Mutations in a minibinder designed against ribonuclease VapC

The target is the bacterial ribonuclease VapC.

Target sequence: MDLILDQIPAGASILIDTNPIIYFLKNSNSASRYQPLFEAVQQGRNELVVTPITLAEVLGGPARTGNEVLLERYEQALTGGAGWRFVALDAGIAVHAARLRARYRLKLPDAIQLATALAAGCFAVVTHDRDFSAVTEIPIIA

Starting binder sequence: SPRVRSLIERLKVAPPPDVFMLLAMAQNIVKDAAERGDDSEDIRELRRTMRSNPDFKTYAAHAGISDDD

A model of the two together, with the target as the first chain:
Amino acid sequence: MDLILDQIPAGASILIDTNPIIYFLKNSNSASRYQPLFEAVQQGRNELVVTPITLAEVLGGPARTGNEVLLERYEQALTGGAGWRFVALDAGIAVHAARLRARYRLKLPDAIQLATALAAGCFAVVTHDRDFSAVTEIPIIA
Amino acid sequence: SPRVRSLIERLKVAPPPDVFMLLAMAQNIVKDAAERGDDSEDIRELRRTMRSNPDFKTYAAHAGISDDD
């Protein structure tokens, strides 16, 4: 039984952080934890929101090894795949991130993730190893 | 299995942005099935469908790469 998907209503948008994506794509031992969410998204039950922070981090491996084909495939998936929604960083999100960073003492990339989730109307943030434990504005599913 | 049948059909017609996530879903299912000894016809067909995809070699090369990301 997958506890992650049980916490997410049908139709909800979810901000997805980097490590759940990497664990899923690399078939790691943690992949089974996230697989039902990715299947639900592909089937149209839910939407995943991806930020420039997450995109850049996911592309880090292919970029480091010079694997341009893999880099292009990951970019296509995260920015154009069915159920995936890329949300750019704008000034409004940046201003809100500064406030959240001060309030919760977040690292700047984490504050941008949180501000983006709120701006995009996400139900929750799905993350593996994030310092969101003090955050109260939105459910954090770890 | 309706879940596996649906994935087979979607992978056969996947547009390019969907291919890698569907291949990852297929590989995770095939890996889990192998660990529990499930060699059903649906699992066999899923494996054949993913291996016949033009992007399979690119995806599979990734599985052998160090994960220092």

All structures and effects described here are computed predictions, and none rests on a binding measurement.

Step 1 introduces T58L into helix 4 of the starting binder, where Thr58 only grazes target Val69 and Leu70. The mutation is predicted to improve binding, and this design becomes the template, the running best on which further mutations are made. Leu58 packs against both residues, probably because its longer, nonpolar side chain reaches a hydrophobic patch that threonine leaves mostly uncovered.

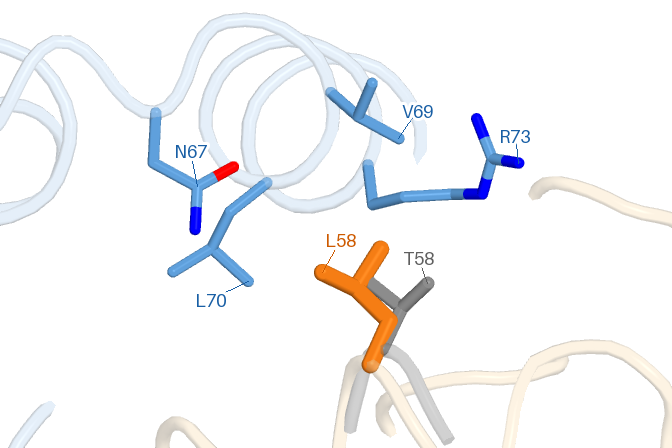
T58L beside target Val69 and Leu70, with the old side chain in gray, the new one in orange and target residues in blue. The close-ups each come from a single predicted structure, whose polar contacts are dashed; only those that persist from model to model count as bonds in the text.

Step 2 combines D18S, Q27T and N28S in binder helix 2. Asp18 hydrogen-bonds to the backbone of target Ala82, Gln27 rests on target Asn27, and Asn28 hydrogen-bonds to target Asn27 and Gln35. Predicted affinity decreases, so the template stays. Thr27 preserves its contact, but neither serine keeps the hydrogen bonds, a plausible cost of shortening these side chains.

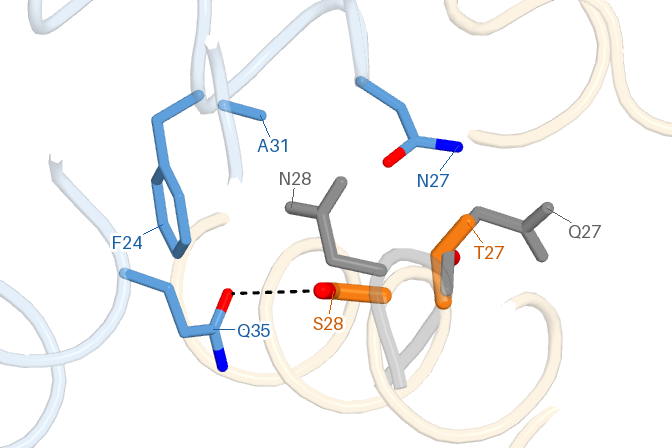
N28S and Q27T near target Asn27 and Gln35.

Step 3 makes D32Q in helix 2, where Asp32 lightly brushes target Ser32. The predicted effect is neutral, and the mutation is not kept. Gln32 makes the same marginal contact, suggesting that the charge here matters little in this template.

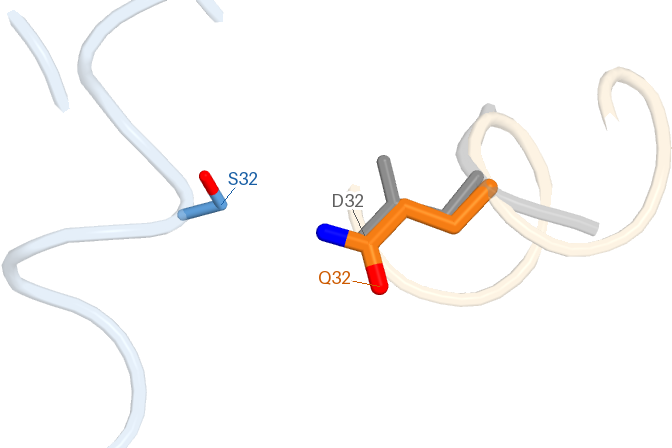
D32Q next to target Ser32.

Step 4 brings F20M, M21F and M25I to helix 2. Phe20 lies on target Leu70, Arg73 and Tyr74; Met21 on target Phe24, Leu25, Phe38 and Trp84; and Met25 on target Phe24, Gln35, Phe38, Glu39 and Gln42. The combination is computed to be favorable and becomes the template. Phe21 retains the methionine's partners and adds target Ile21, Ala77 and Leu78, while Met20 gives up Leu70 and Ile25 keeps most of the earlier contacts. Fuller occupation of a hydrophobic pocket by the aromatic ring is a likely explanation, although no mutation is tested alone.

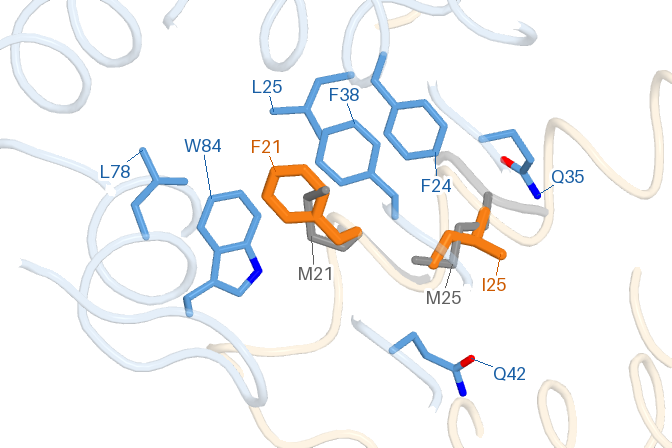
M21F and M25I among target Phe24, Leu25, Phe38, Gln42 and Trp84.

Step 5 pairs the reversions M20F and F21M with I29V. Met20 contacts target Arg73 and Tyr74, Phe21 fills the pocket, and Ile29 skims target Gln35 and Glu39. These mutations are predicted to impair binding and are dropped. Phe20 regains target Leu70, but Met21 no longer reaches Ile21, Ala77 or Leu78. Since Ile25 is still present, it seems unlikely to account for the previous gain by itself.

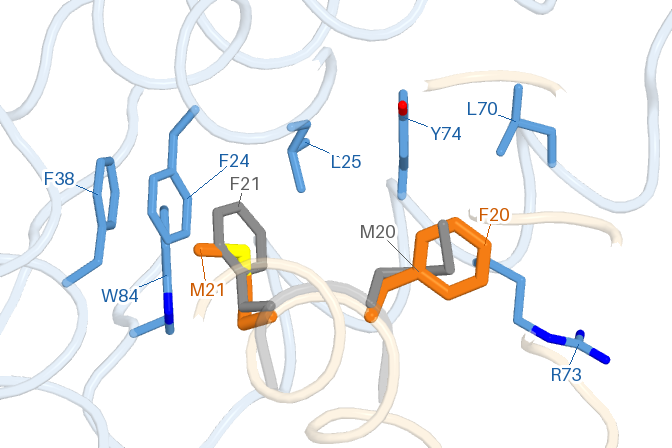
F21M and M20F with target Phe24, Leu25, Leu70, Tyr74 and Trp84.

Step 6 tests P17D and K31Y in helix 2 with I65P in the binder's terminal loop. Pro17 sits against target Gln76, while Lys31 and Ile65 have only glancing contact around target Asn27. The predicted effect is negative, and the template is retained. Asp17 adds target Gly80 and Tyr31 leans on Asn27, but binder His62 loses its contacts with target Lys26 and Tyr74. The nearby proline may disturb the end of helix 4.

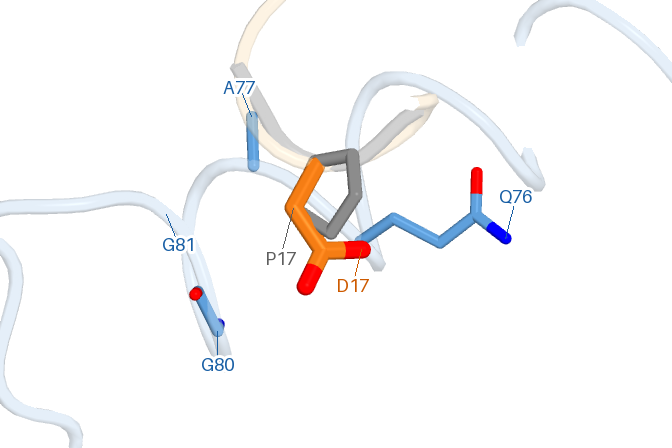
P17D near target Gln76 and Gly80.

Step 7 places D55T, H62E and A63D in helix 4. Asp55 forms a salt bridge with target Arg73, His62 touches target Lys26 and Leu70 and hydrogen-bonds to Tyr74, and Ala63 abuts Lys26. The set is computed to be unfavorable and is discarded. Thr55 cannot replace the salt bridge, Glu62 keeps only Leu70, and neither new carboxylate pairs with Lys26. Negative charge near a lysine apparently does little without suitable geometry.

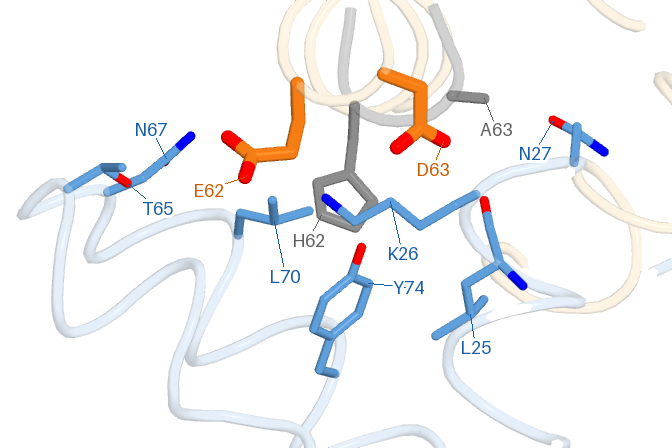
H62E and A63D near target Lys26, Leu70 and Tyr74.

Step 8 makes R10Y in helix 1, where Arg10 lies against target Gln42 and hydrogen-bonds to its backbone. Predicted affinity is essentially unchanged, as is the template. Tyr10 scarcely reaches Gln42, so the arginine's hydrogen bond appears dispensable, perhaps because water competes for it at the rim of the interface.

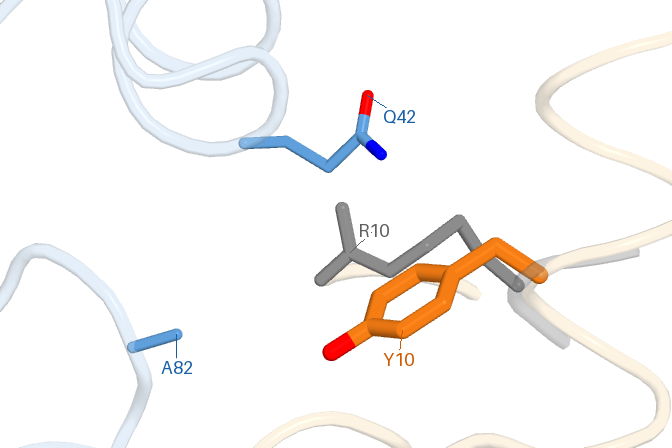
R10Y beside target Gln42 and Ala82.

Step 9 joins R10W to Y59F and H62Y in helix 4. Arg10 engages target Gln42, Tyr59 grazes target Leu25, and His62 contacts target Lys26, Leu70 and Tyr74. No appreciable change in binding is predicted, and none of the mutations is adopted. Trp10 has no persistent partner, and Phe59 remains marginal. Tyr62 loses the hydrogen bond but keeps the packing and adds target Pro62, which may compensate.

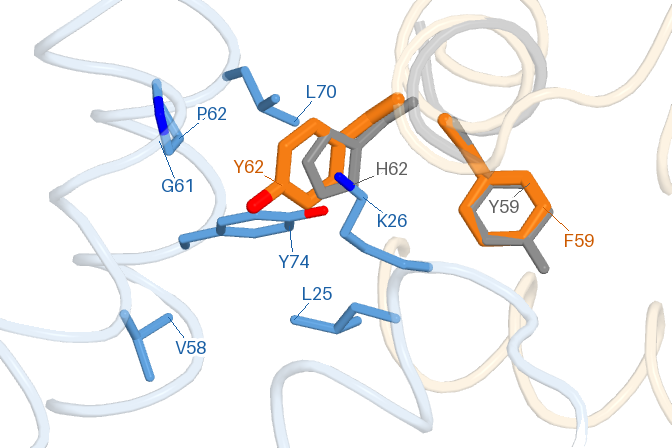
H62Y and Y59F near target Leu25, Lys26, Pro62 and Tyr74.

Step 10 combines L7Y in helix 1 with F21L and L58E. Leu7 has no stable target contact, Phe21 occupies the pocket, and Leu58 covers target Val69 and Leu70. The net predicted effect is neutral, leaving the template in place. Leu21 retains only target Ala77 and Trp84. However, Tyr7 hydrogen-bonds to target Glu39 and Gln43, and Glu58 keeps the leucine's partners while hydrogen-bonding to target Asn67. These additions may offset the emptier pocket.

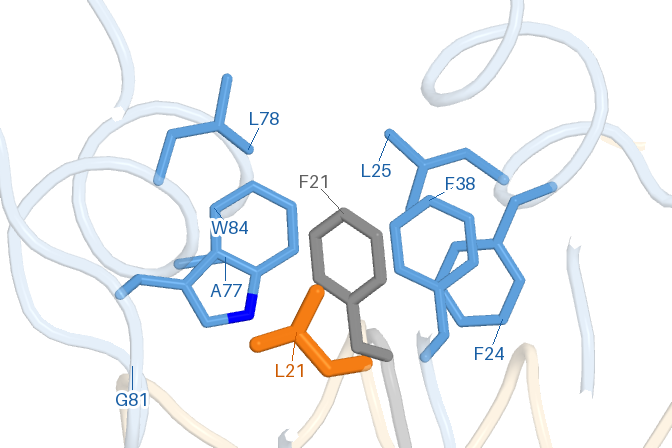
F21L among target Phe24, Phe38, Ala77 and Trp84.

Step 11 introduces P16L, Q27N and L58V. At the start of helix 2, Pro16 brushes target Arg73 and Gln76; Gln27 brushes target Asn27, and Leu58 rests on target Val69 and Leu70. Predicted affinity falls, and the design is set aside. Leu16 makes no lasting contact, binder Asn27 hydrogen-bonds to target Asn27, and Val58 retains both partners. Binder Asp18 loses its bond to target Ala82, possibly because replacing the proline shifts this end of the helix.

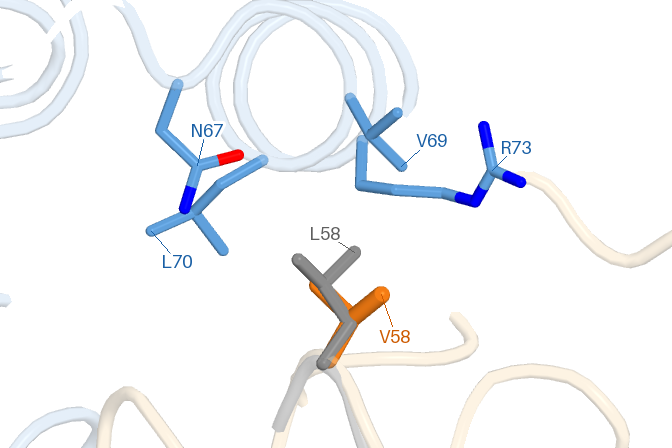
L58V beside target Val69 and Leu70.

Step 12 applies I25F, L58I and I65V. Ile25 packs against target Phe24, Phe38, Glu39 and Gln42, with a backbone hydrogen bond to Gln35. Leu58 lies on target Val69 and Leu70, and Ile65 skims target Asn27. The mutations are computed to be unfavorable and are not kept. Positions 58 and 65 keep their contacts, but Phe25 loses Phe38, Gln42 and the hydrogen bond, and binder Phe21 loses target Ile21. A second ring may fit poorly beside the pocket.

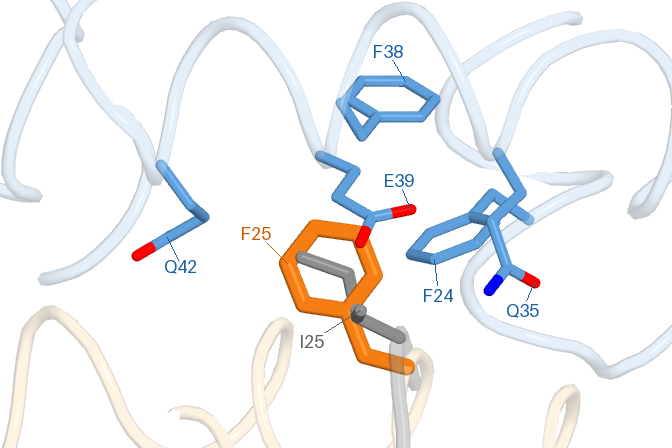
I25F with target Phe24, Gln35, Phe38 and Glu39.

Step 13 makes D18T alone, replacing the aspartate that hydrogen-bonds to the backbone of target Ala82. This is predicted to impair binding, so Asp18 stays. Thr18 forms no consistent contact. The single mutation ties the loss to this position and suggests that a short hydroxyl side chain cannot stand in for the carboxylate.

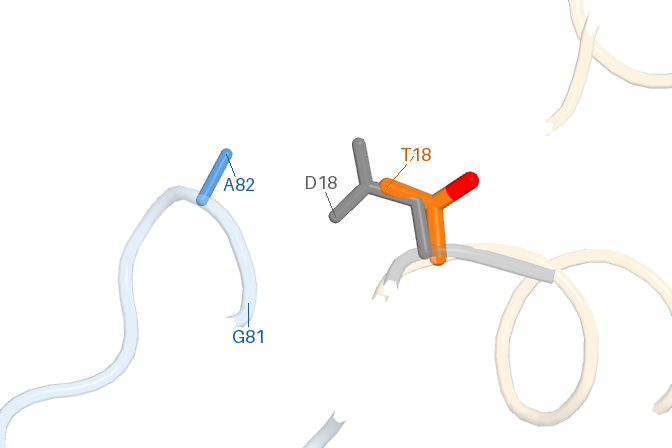
D18T near target Gly81 and Ala82.

Step 14 tests R3Y in helix 1 with D18E and I65T. Arg3 forms a salt bridge with target Glu39, Asp18 bonds to target Ala82, and Ile65 grazes target Asn27. The predicted effect is negative, and the template stands. Tyr3 trades the salt bridge for packing on Glu39 and Gln43, and Thr65 hydrogen-bonds to target Lys26, but binder His62 disengages from Lys26 and Tyr74. Glu18 misses the Ala82 bond despite keeping the charge, so length probably matters there, though any of these losses could contribute.

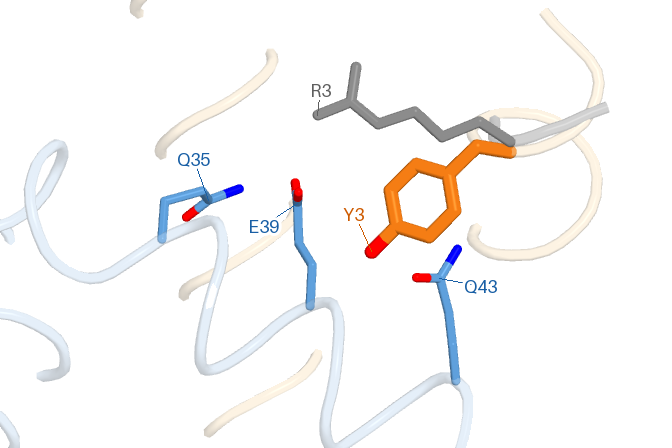
R3Y near target Glu39 and Gln43.

Step 15 combines D18A, I25V and H62M. Asp18 holds the target Ala82 backbone, Ile25 spans target Phe24, Phe38, Glu39 and Gln42, and His62 meets target Lys26, Leu70 and Tyr74. Predicted affinity decreases sharply, and the design is rejected. Ala18 loses contact, Val25 falls short of Gln42, and Met62 adds target Leu25 but forfeits the hydrogen bond to Tyr74. Weakening three separate sites at once may explain the size of the drop.

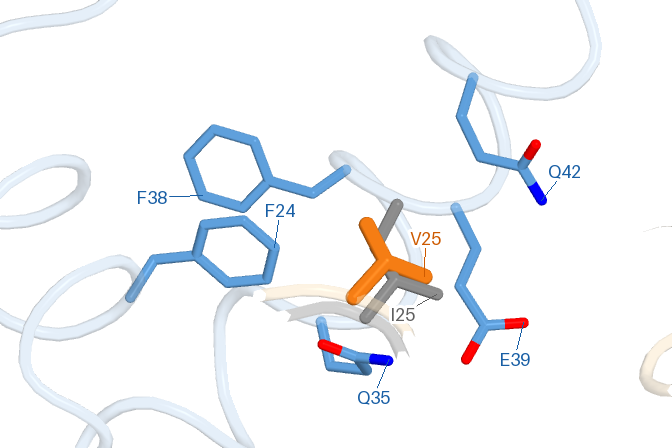
I25V among target Phe24, Phe38, Glu39 and Gln42.

Step 16 introduces N28Q, D32Q and H62D. Asn28 rests on target Gln35, Asp32 has no steady partner, and His62 contacts target Lys26 and Leu70 and hydrogen-bonds to Tyr74. The combination is predicted to improve binding and becomes the template. Gln28 reaches target Phe24 and hydrogen-bonds to target Asn27, while Gln32 hydrogen-bonds to Gln35. Asp62 keeps the Tyr74 bond and engages Lys26 through both a salt bridge and a backbone hydrogen bond, which the longer glutamate in step 7 does not. This richer polar network probably outweighs the lost backbone bond between binder Ile25 and Gln35. The credit cannot be divided, although D32Q alone has no predicted effect in the earlier template of step 3.

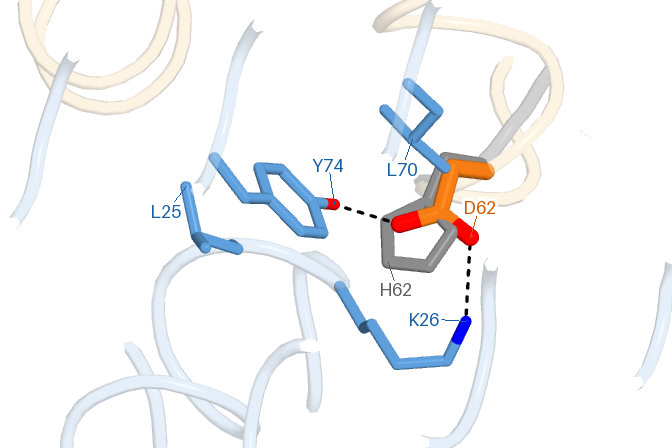
H62D with target Lys26, Leu70 and Tyr74.

Step 17 makes P17G, removing a ring that lies against target Gln76 and Gly80. The mutation is computed to be neutral and is not retained. Gly17 only skims the target, while binder Pro16 settles against target Arg73. Either the original contact contributes little or the neighboring proline makes up for it.

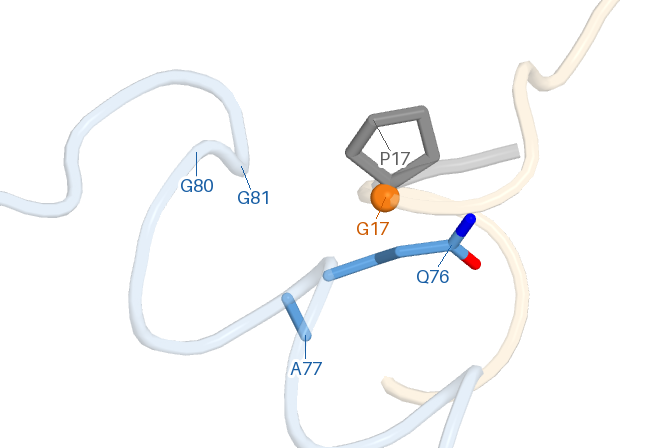
P17G near target Gln76, Ala77 and Gly80.

Step 18 tests Q27L, I29M and I65V. Gln27 and Ile65 lightly touch target Asn27, and Ile29 does the same at target Gln35 and Glu39. Predicted affinity holds steady, and the template is unchanged. Leu27 packs on Asn27, whereas Met29 and Val65 remain peripheral. Binder Lys31 and Tyr59 gain hydrogen bonds to the target, but the contacts do not explain why these bring no benefit.

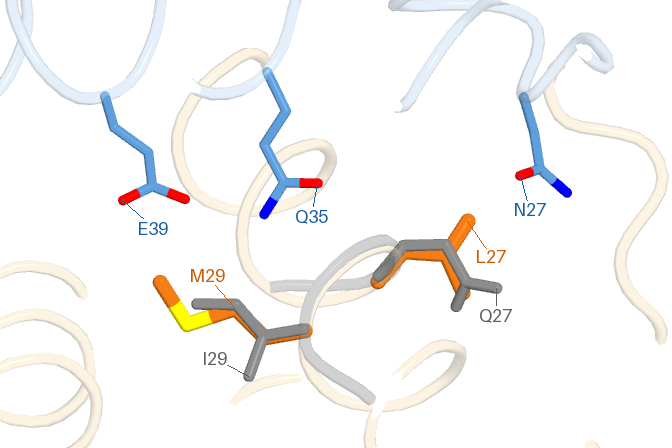
I29M and Q27L near target Asn27, Gln35 and Glu39.

Step 19 combines I25M, Q32S and Y59W. Ile25 contacts target Phe24, Glu39 and Gln42, Gln32 hydrogen-bonds to target Gln35, and Tyr59 grazes target Leu25 and Asn27. The predicted effect is negative, so the template is kept. Met25 broadens its contacts to Gln35 and Phe38, and Trp59 hydrogen-bonds to the Leu25 backbone. Yet Ser32 loses Gln35 and binder Gln28 leaves Phe24, suggesting that the glutamines' interactions are worth more than those gained.

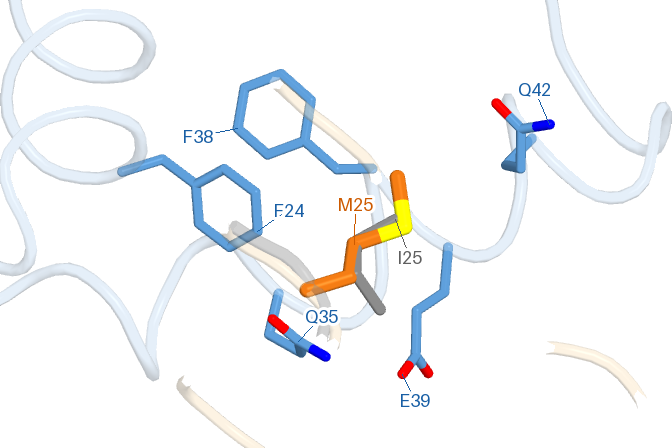
I25M among target Phe24, Gln35, Phe38 and Gln42.

The best design overall is that of step 16, carrying F20M, M21F, M25I, N28Q, D32Q, T58L and H62D. Its interface is modelled with confidence, and it is predicted to bind far better than the starting design.

Final binder sequence: SPRVRSLIERLKVAPPPDVMFLLAIAQQIVKQAAERGDDSEDIRELRRTMRSNPDFKLYAADAGISDDD

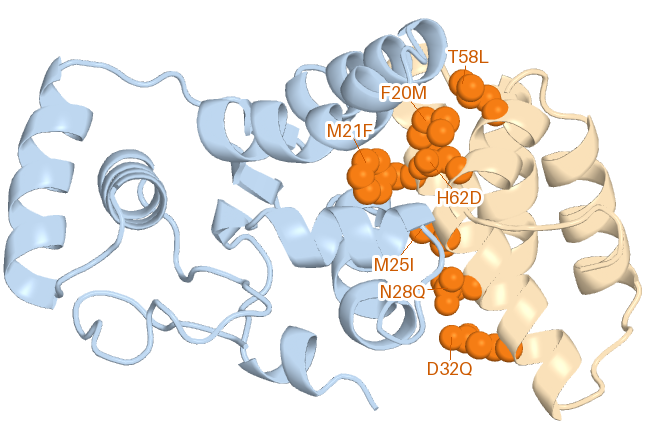
The final complex, with the target in pale blue, the binder in pale orange and side chains that differ from the start as orange spheres.

Against this target, the predictions favor a hydrophobic center on binder helix 2. Phenylalanine at position 21 best fills the pocket lined by target Phe24, Leu25, Phe38 and Trp84, flanked by methionine at 20 and isoleucine at 25. On helix 4, leucine at 58 suits target Val69 and Leu70. Around this center, the predictions favor polar side chains of matched length: Asp18 for the target Ala82 backbone, Gln28 and Gln32 for target Asn27 and Gln35, and Asp62 for target Lys26 and Tyr74. The binder's Arg3 and Asp55 pair with target Glu39 and Arg73 and seem worth keeping.

The predictions argue most directly against replacing Asp18, since every design that does so fares worse. With less certainty, because the mutations come in groups, they disfavor methionine at binder position 21, phenylalanine or valine at 25, β-branched residues at 58, and changes that detach position 62 from target Lys26 and Tyr74. Binder positions 10 and 17 appear more tolerant, and the substitutions tried at peripheral positions 27, 29 and 59 offer no evident predicted gain.